Side-chain changes in a minibinder against ribosomal protein eS6

The site on small ribosomal subunit protein eS6 combined β-strands with loops rich in glycine and proline, and was dotted with lysines and arginines. A binder therefore had to cover exposed backbone and small nonpolar surfaces while accommodating positive charge nearby.

Target sequence: MFKVVIGDPKTGKSYQVELKEPSSRALLGKRIGDSFDGGLVGLPGYELQITGGTDKDGFPMRPDLPGPGHHRALLSGGPGYHPRKKGERRRKRVHGNVVAEDIRQINAKIVKYGEKPVEELLKPPEEKKQPQA

Starting design, a helical minibinder of 93 residues: SPELTPREWRRRIREDMREFLEAIDEGEDKMEILSRVQQLAFAWDELKELPGGLEYLTPSELRFLRVYVPYYQLMDPEEREEARRELRRVLRQ

The two are predicted to dock like this:
């Protein structure tokens, strides 16, 4: 099961959709930058682009690291690391750019809009204290 | 898409900042807190690509978005507490 966090560039709003098996298998093997059909997340006619993700341990996917799985990367700057001192590098555990079974959250943004508005197709942003299945 | 102005993006960012702080302060689970910071990261990524996108941000908002938001997932607990304190300060402005 993935949580898909969908950003809408037109409104600035974000939506969360749970994608359960077997539908979640459609995202396995895709990389950051790849697109997928919005029908998977209740947005027929839309196209979404994967912008990132988070693995089961909370580590971020990096677009510049190929493959699935974890890496200990020596980072000097860029996405996922901000050095505290000029020139500082730190080893950080990150995930490669491929969606795999150890991913729990996918970040995506809308790149093509369908006929119906997002608000009509997805539940409006709700209080997270309200239980929903 | 140029639907939102930089001023409207700033308003969205501050709303997302409040949700992020609330999630931390209420002790929500780890993945929920991370989903909130990723909502901020999305807004930051969109805003910084707009012409004049940073125009309406205060210096403290800009610093928070540049220094803490993209790196939060890589931070240790002490660094995350520092981020929480800075976020609270930014929102009081």

All structures, and the direction of every change in binding, were computed predictions that were not checked by experiment. Each candidate carried one binder mutation, made in the best design so far and compared with it.

F42Y, in helix 2, had a negative predicted effect. The phenylalanine had rested against target G7, D8, P9 and K109. Tyrosine kept most of this contact but lost D8, and binder E46 no longer touched target P9. The added hydroxyl gained no hydrogen bond and may have disturbed a close fit. The mutation was dropped.

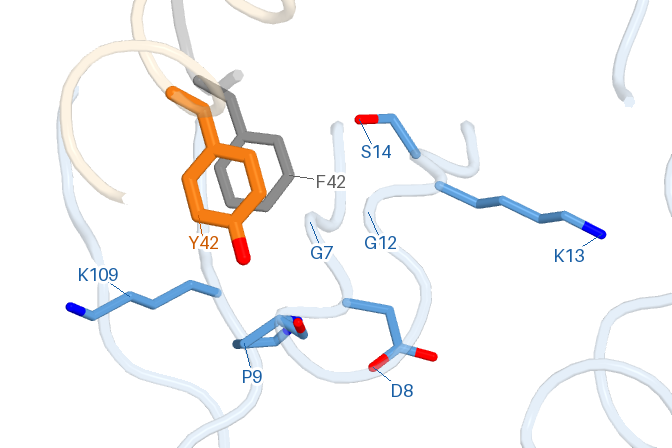
F42Y near target G7, D8, P9 and K109, with the old side chain gray, the new one orange and target residues blue. The close-ups each come from a single predicted structure, whose polar contacts are dashed; the text goes by what most predictions agree on, which may be fewer bonds.

For Y71R, in helix 3, the predicted effect was strongly negative. The tyrosine had lain along the target loop from G78 to H82, hydrogen bonding to the backbone of G78 and Y81. With arginine, the binder could not be placed reliably. A positive charge may have been unwelcome near target R84 and R90, and tyrosine was retained.

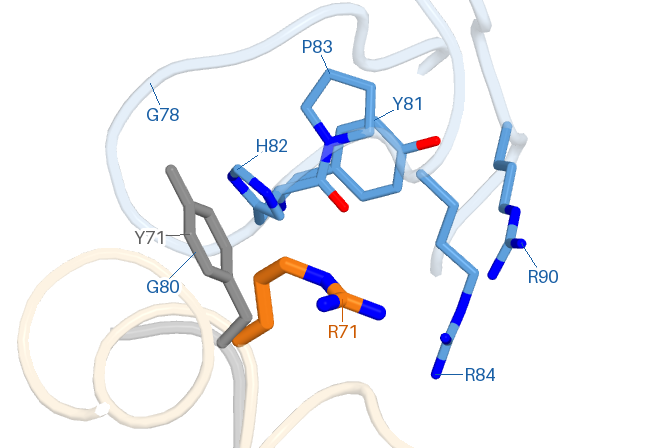
Y71R, overlaid on the earlier design's pose, near target G78, Y81, H82, R84 and R90.

The predicted effect of M31G, in helix 2, was negative. Methionine had touched target T54, whereas glycine made no lasting contact. Binder S35 switched its hydrogen bond from target Q16 to K3, binder L34 lost target G58, and binder R12 lost its packing against target K13. Removing the side chain probably cost both nonpolar contact and helix stability, and the starting design stood.

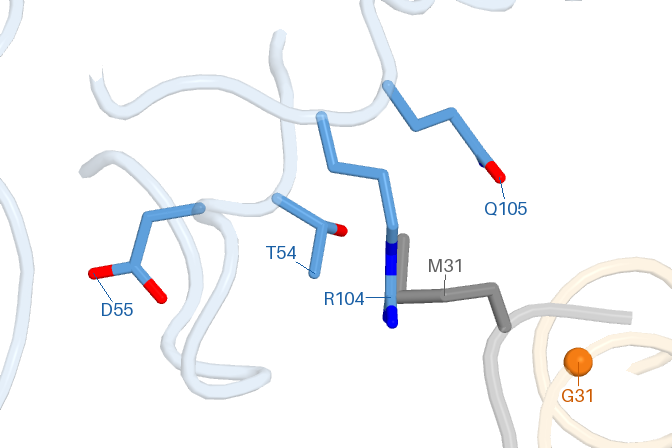
M31G near target T54, D55, R104 and Q105.

Y71P produced a large negative predicted effect and was discarded. No dependable model of the complex emerged to show what replaced the tyrosine's contacts with target G78 to H82. Proline lacks a backbone amide hydrogen and restricts the chain, so it may have distorted helix 3.

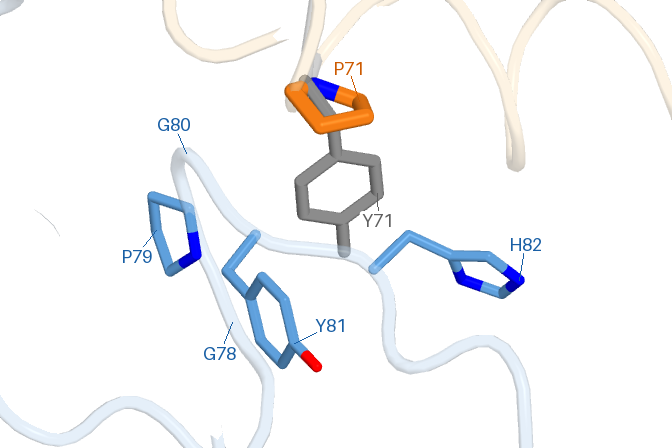
Y71P, overlaid on the earlier design's pose, beside target G78 to H82.

With Q39E, in helix 2, the predicted effect was positive. Glutamate preserved the glutamine's contact with target S14 and added a hydrogen bond to target Q16. The two side chains are similar in shape, but a carboxylate is a stronger hydrogen-bond acceptor, which plausibly suited this basic strand surface. This candidate became the best design so far.

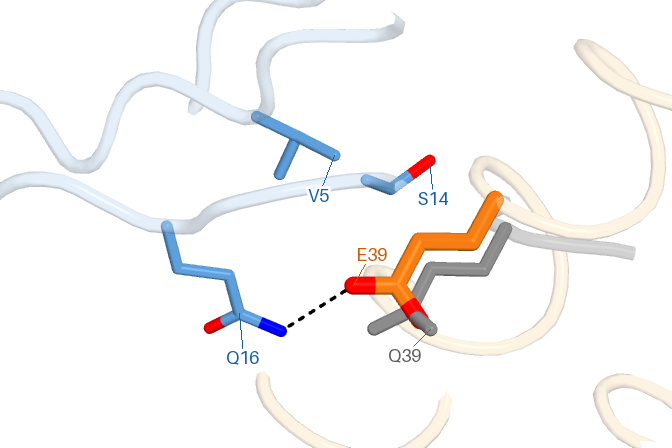
Q39E near target V5, S14 and Q16.

Q38N, also in helix 2, was predicted to be essentially neutral. The shorter amide touched target N107 as glutamine had, while binder E79 lost a salt bridge to target R90. The mutation was not adopted in this background.

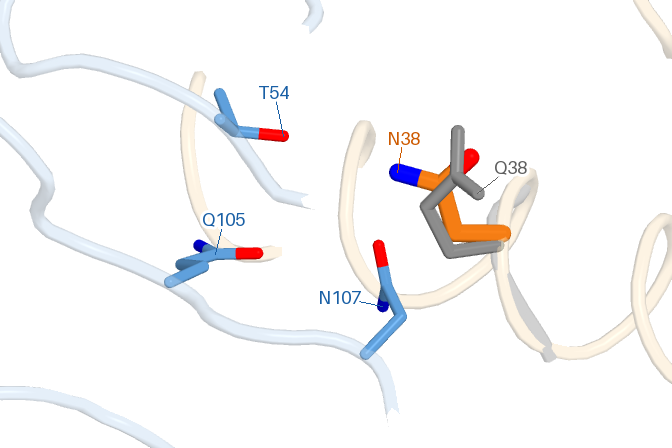
Q38N near target T54, Q105 and N107.

L34K had a strongly negative predicted effect. Leucine, in helix 2, had sat against target G58, where the absence of a side chain lets a nonpolar group approach the backbone. The lysine variant gave no trustworthy binding arrangement, possibly because a charge was costly to bury there. Leucine stayed.

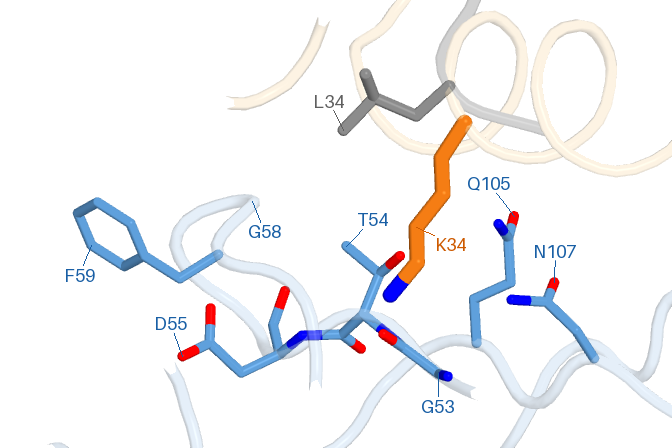
L34K, overlaid on the earlier design's pose, near target T54, D55, G58 and F59.

A large negative effect was predicted for W9N, in helix 1. Tryptophan had covered target P9 and G12, and with asparagine the binder's position became uncertain. A small polar amide was probably a poor substitute for a broad ring over a proline and glycine turn. The mutation was not kept.

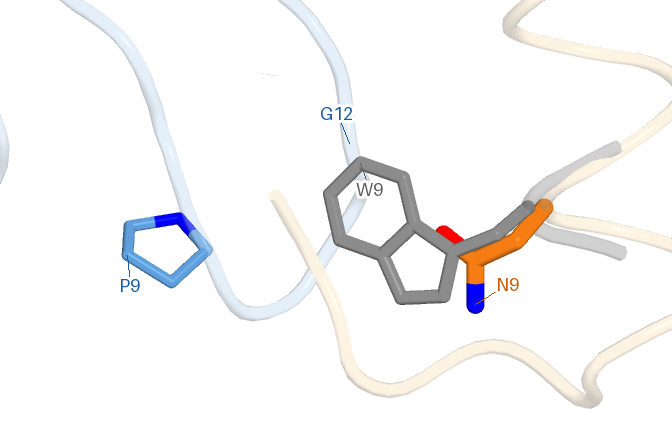
W9N, overlaid on the earlier design's pose, beside target P9 and G12.

E22R, in helix 1, gave a positive predicted effect. Glutamate had formed a salt bridge with K129 near the target's C-terminus, but arginine found no consistent partner on the target, and binder V67 lost contact with target G80. These contacts did not explain the gain. The candidate became the best design so far, now carrying E22R/Q39E.

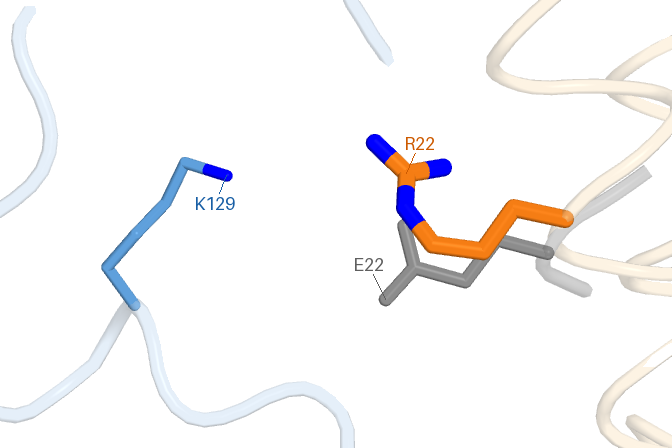
E22R and target K129.

For M31Y, the predicted effect was strongly negative. Methionine by then touched target T54, R104 and Q105. Tyrosine retained only R104 and added a hydrogen bond to the backbone of target K56. Binder S35 gained a hydrogen bond to target Q105, but binder R12 and K30 lost theirs to the backbone of target T11 and D57. Together with M31G, this suggested that the site favored a flexible nonpolar side chain of moderate size, and methionine was kept.

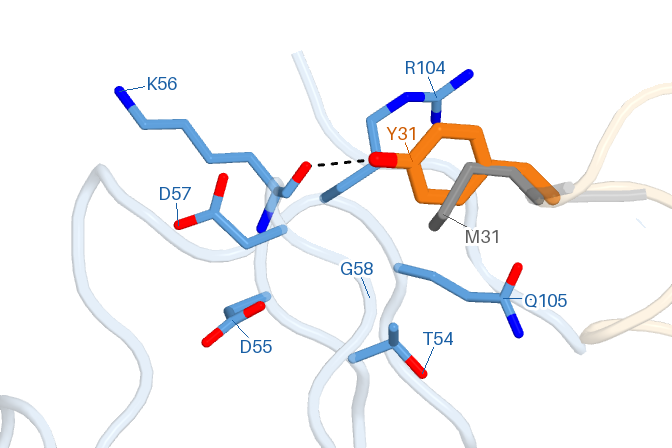
M31Y near target T54, K56, D57, R104 and Q105.

V67S, in helix 3, left predicted binding about unchanged. Serine touched target P9's counterpart in the distant glycine-rich loop, P79, as valine had. Elsewhere, binder R12 lost its hydrogen bond to the target T11 backbone but also moved away from the like charge of target K13. Valine's nonpolar branch appeared dispensable, although the mutation was not carried forward.

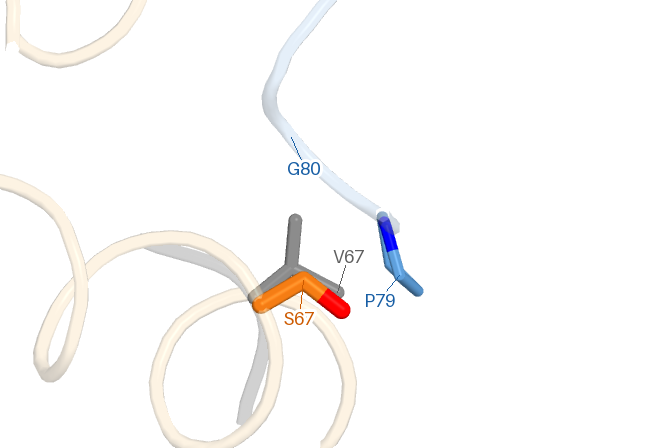
V67S beside target P79 and G80.

The predicted effect of E78Y, in helix 4, was negative. Glutamate had formed a salt bridge with target R84, and tyrosine made no persistent target contact. Loss of this charge pair beside a basic loop was the likely cost, and glutamate remained.

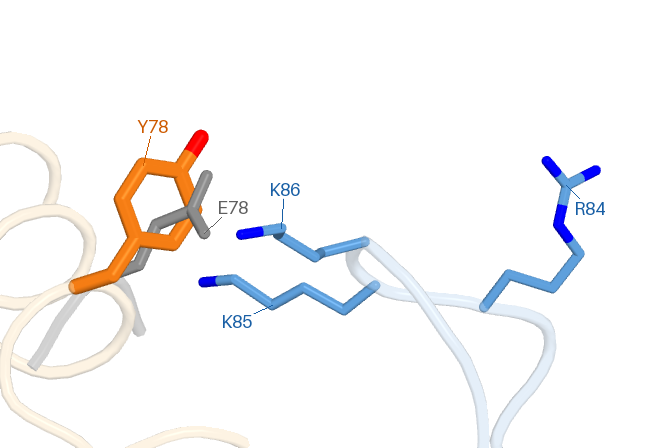
E78Y near target R84, K85 and K86.

Q38N, now made in the E22R/Q39E background, had a positive predicted effect. Asparagine again simply kept the contact with target N107. Elsewhere, binder M31 gained a backbone hydrogen bond with target Q105. Binder R12 moved its hydrogen bond from the backbone of target T11 to that of G12, settled against G12 and escaped the nearby charge of target K13. The shorter side chain may have let the binder seat differently, but its earlier neutral result suggested a benefit that depended on context. E22R/Q38N/Q39E became the best design so far.

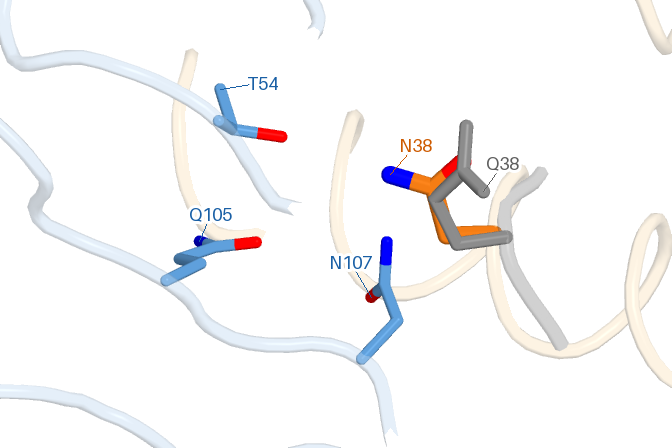
Q38N beside target T54, Q105 and N107.

Y71D was predicted to have no appreciable effect and was not adopted. In the best design so far, the tyrosine touched only target P79 and G80, without its original hydrogen bonds. Aspartate merely grazed P79, suggesting that the ring contributed little in this background.

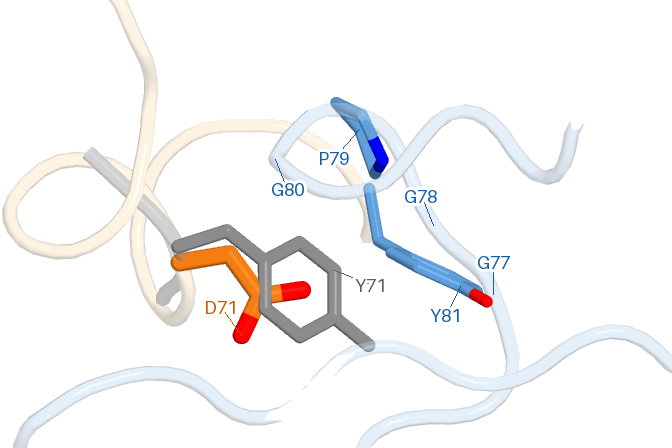
Y71D beside the target loop from G77 to Y81.

For Y71N, the predicted effect was neutral. Asparagine preserved the contacts with target P79 and G80 and added a hydrogen bond to the G80 backbone. That bond may only have replaced one to water, and tyrosine was retained.

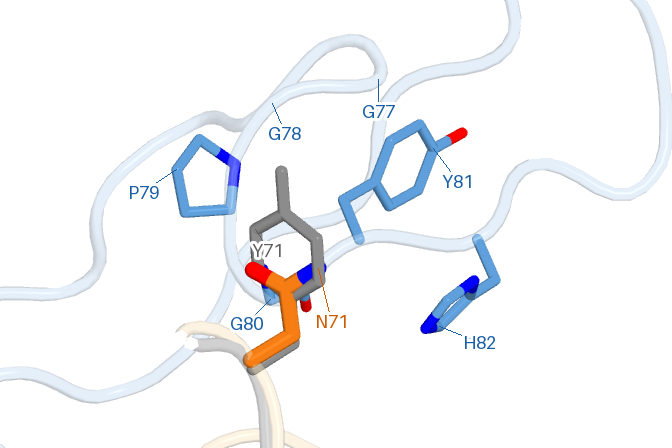
Y71N beside the target loop from G77 to H82.

Y71E made little difference to predicted binding and was not kept. Glutamate touched target P79 but not G80. Binder V67 and M75 gained contacts with target P79 and G80, respectively, while binder R12 lost its hydrogen bond to target G12. The tolerance of acidic and amide side chains suggested that arginine's charge and proline's backbone had caused the earlier losses. Those mutations were made when the tyrosine was more engaged, however, so loss of the ring could also have mattered.

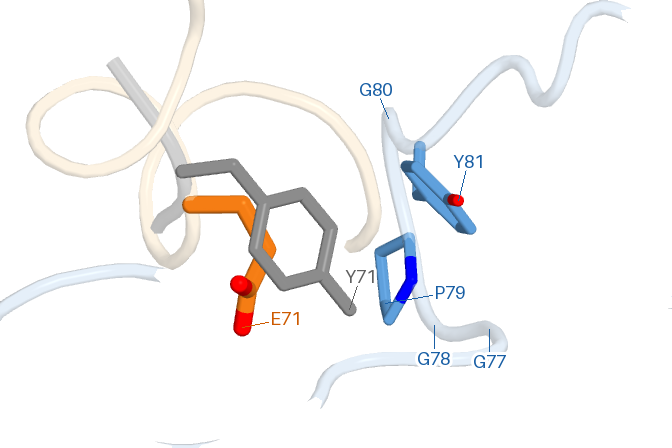
Y71E beside the target loop from G77 to Y81.

Q73M, in helix 3, had a large negative predicted effect. Glutamine had hydrogen bonded to target T54 and the G58 backbone while touching P60. The methionine variant could not be positioned with confidence. Despite its similar length, methionine lacks the amide, and it probably left those polar groups without a partner. Glutamine stayed.

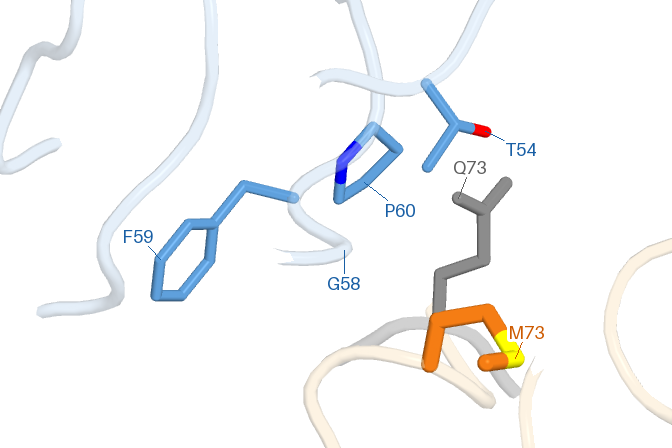
Q73M near target T54, G58, F59 and P60.

With E46P, in helix 2, the predicted effect was strongly negative. Glutamate had rested against target P9 and formed a salt bridge with target K109, and the proline variant yielded no reliable complex. Proline removed the charge and may also have disrupted the helix, and these causes could not be separated. The mutation was dropped.

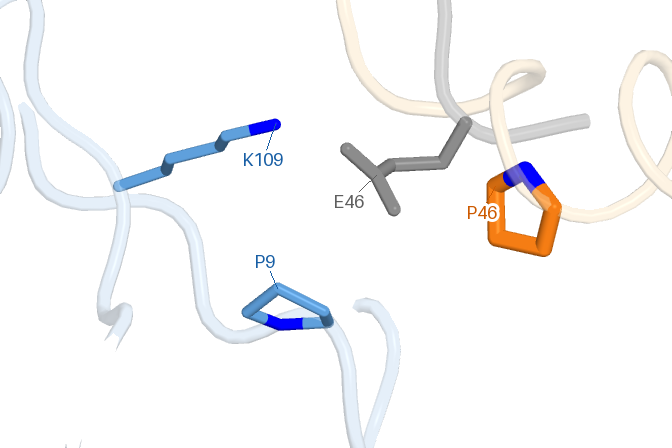
E46P, overlaid on the earlier design's pose, beside target P9 and K109.

The best design overall carried E22R/Q38N/Q39E. Its predicted binding was far better than that of the starting design, and its interface was modelled with confidence.

Final design: SPELTPREWRRRIREDMREFLRAIDEGEDKMEILSRVNELAFAWDELKELPGGLEYLTPSELRFLRVYVPYYQLMDPEEREEARRELRRVLRQ

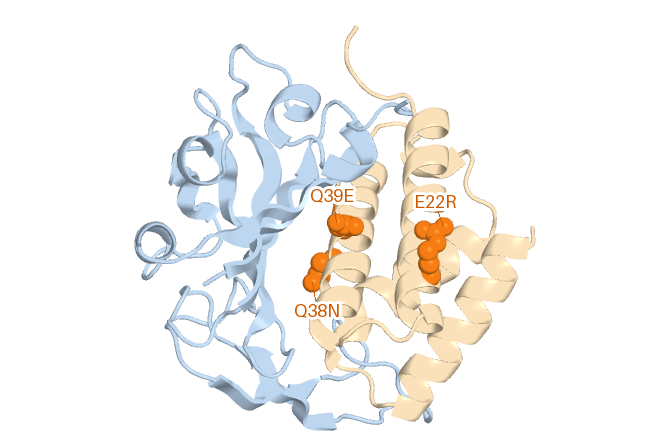
The final complex, with the target pale blue, the binder pale orange and the side chains that differ from the start shown as orange spheres.

The predictions favored nonpolar side chains against the target's exposed backbone and small residues: binder W9 over target P9 and G12, binder F42 along target G7 to P9, binder L34 against target G58, and a flexible binder M31 beside target T54 and Q105. They favored an amide at binder position 73 to hydrogen bond with target T54 and G58. Acidic side chains suited binder positions 39, 46 and 78, facing target Q16, K109 and R84, respectively. Binder R22 was preferred for reasons the contacts did not reveal, and N38 helped in only one of the backgrounds tested. Binder position 67 accepted serine, and position 71 accepted aspartate, asparagine or glutamate in the final background.

The predictions argued against proline at binder positions 46 and 71, lysine at 34, arginine at 71, and glycine or tyrosine at 31. They also disfavored shrinking the ring at 9, adding a hydroxyl at 42, and giving up the amide at 73 or the negative charge at 78.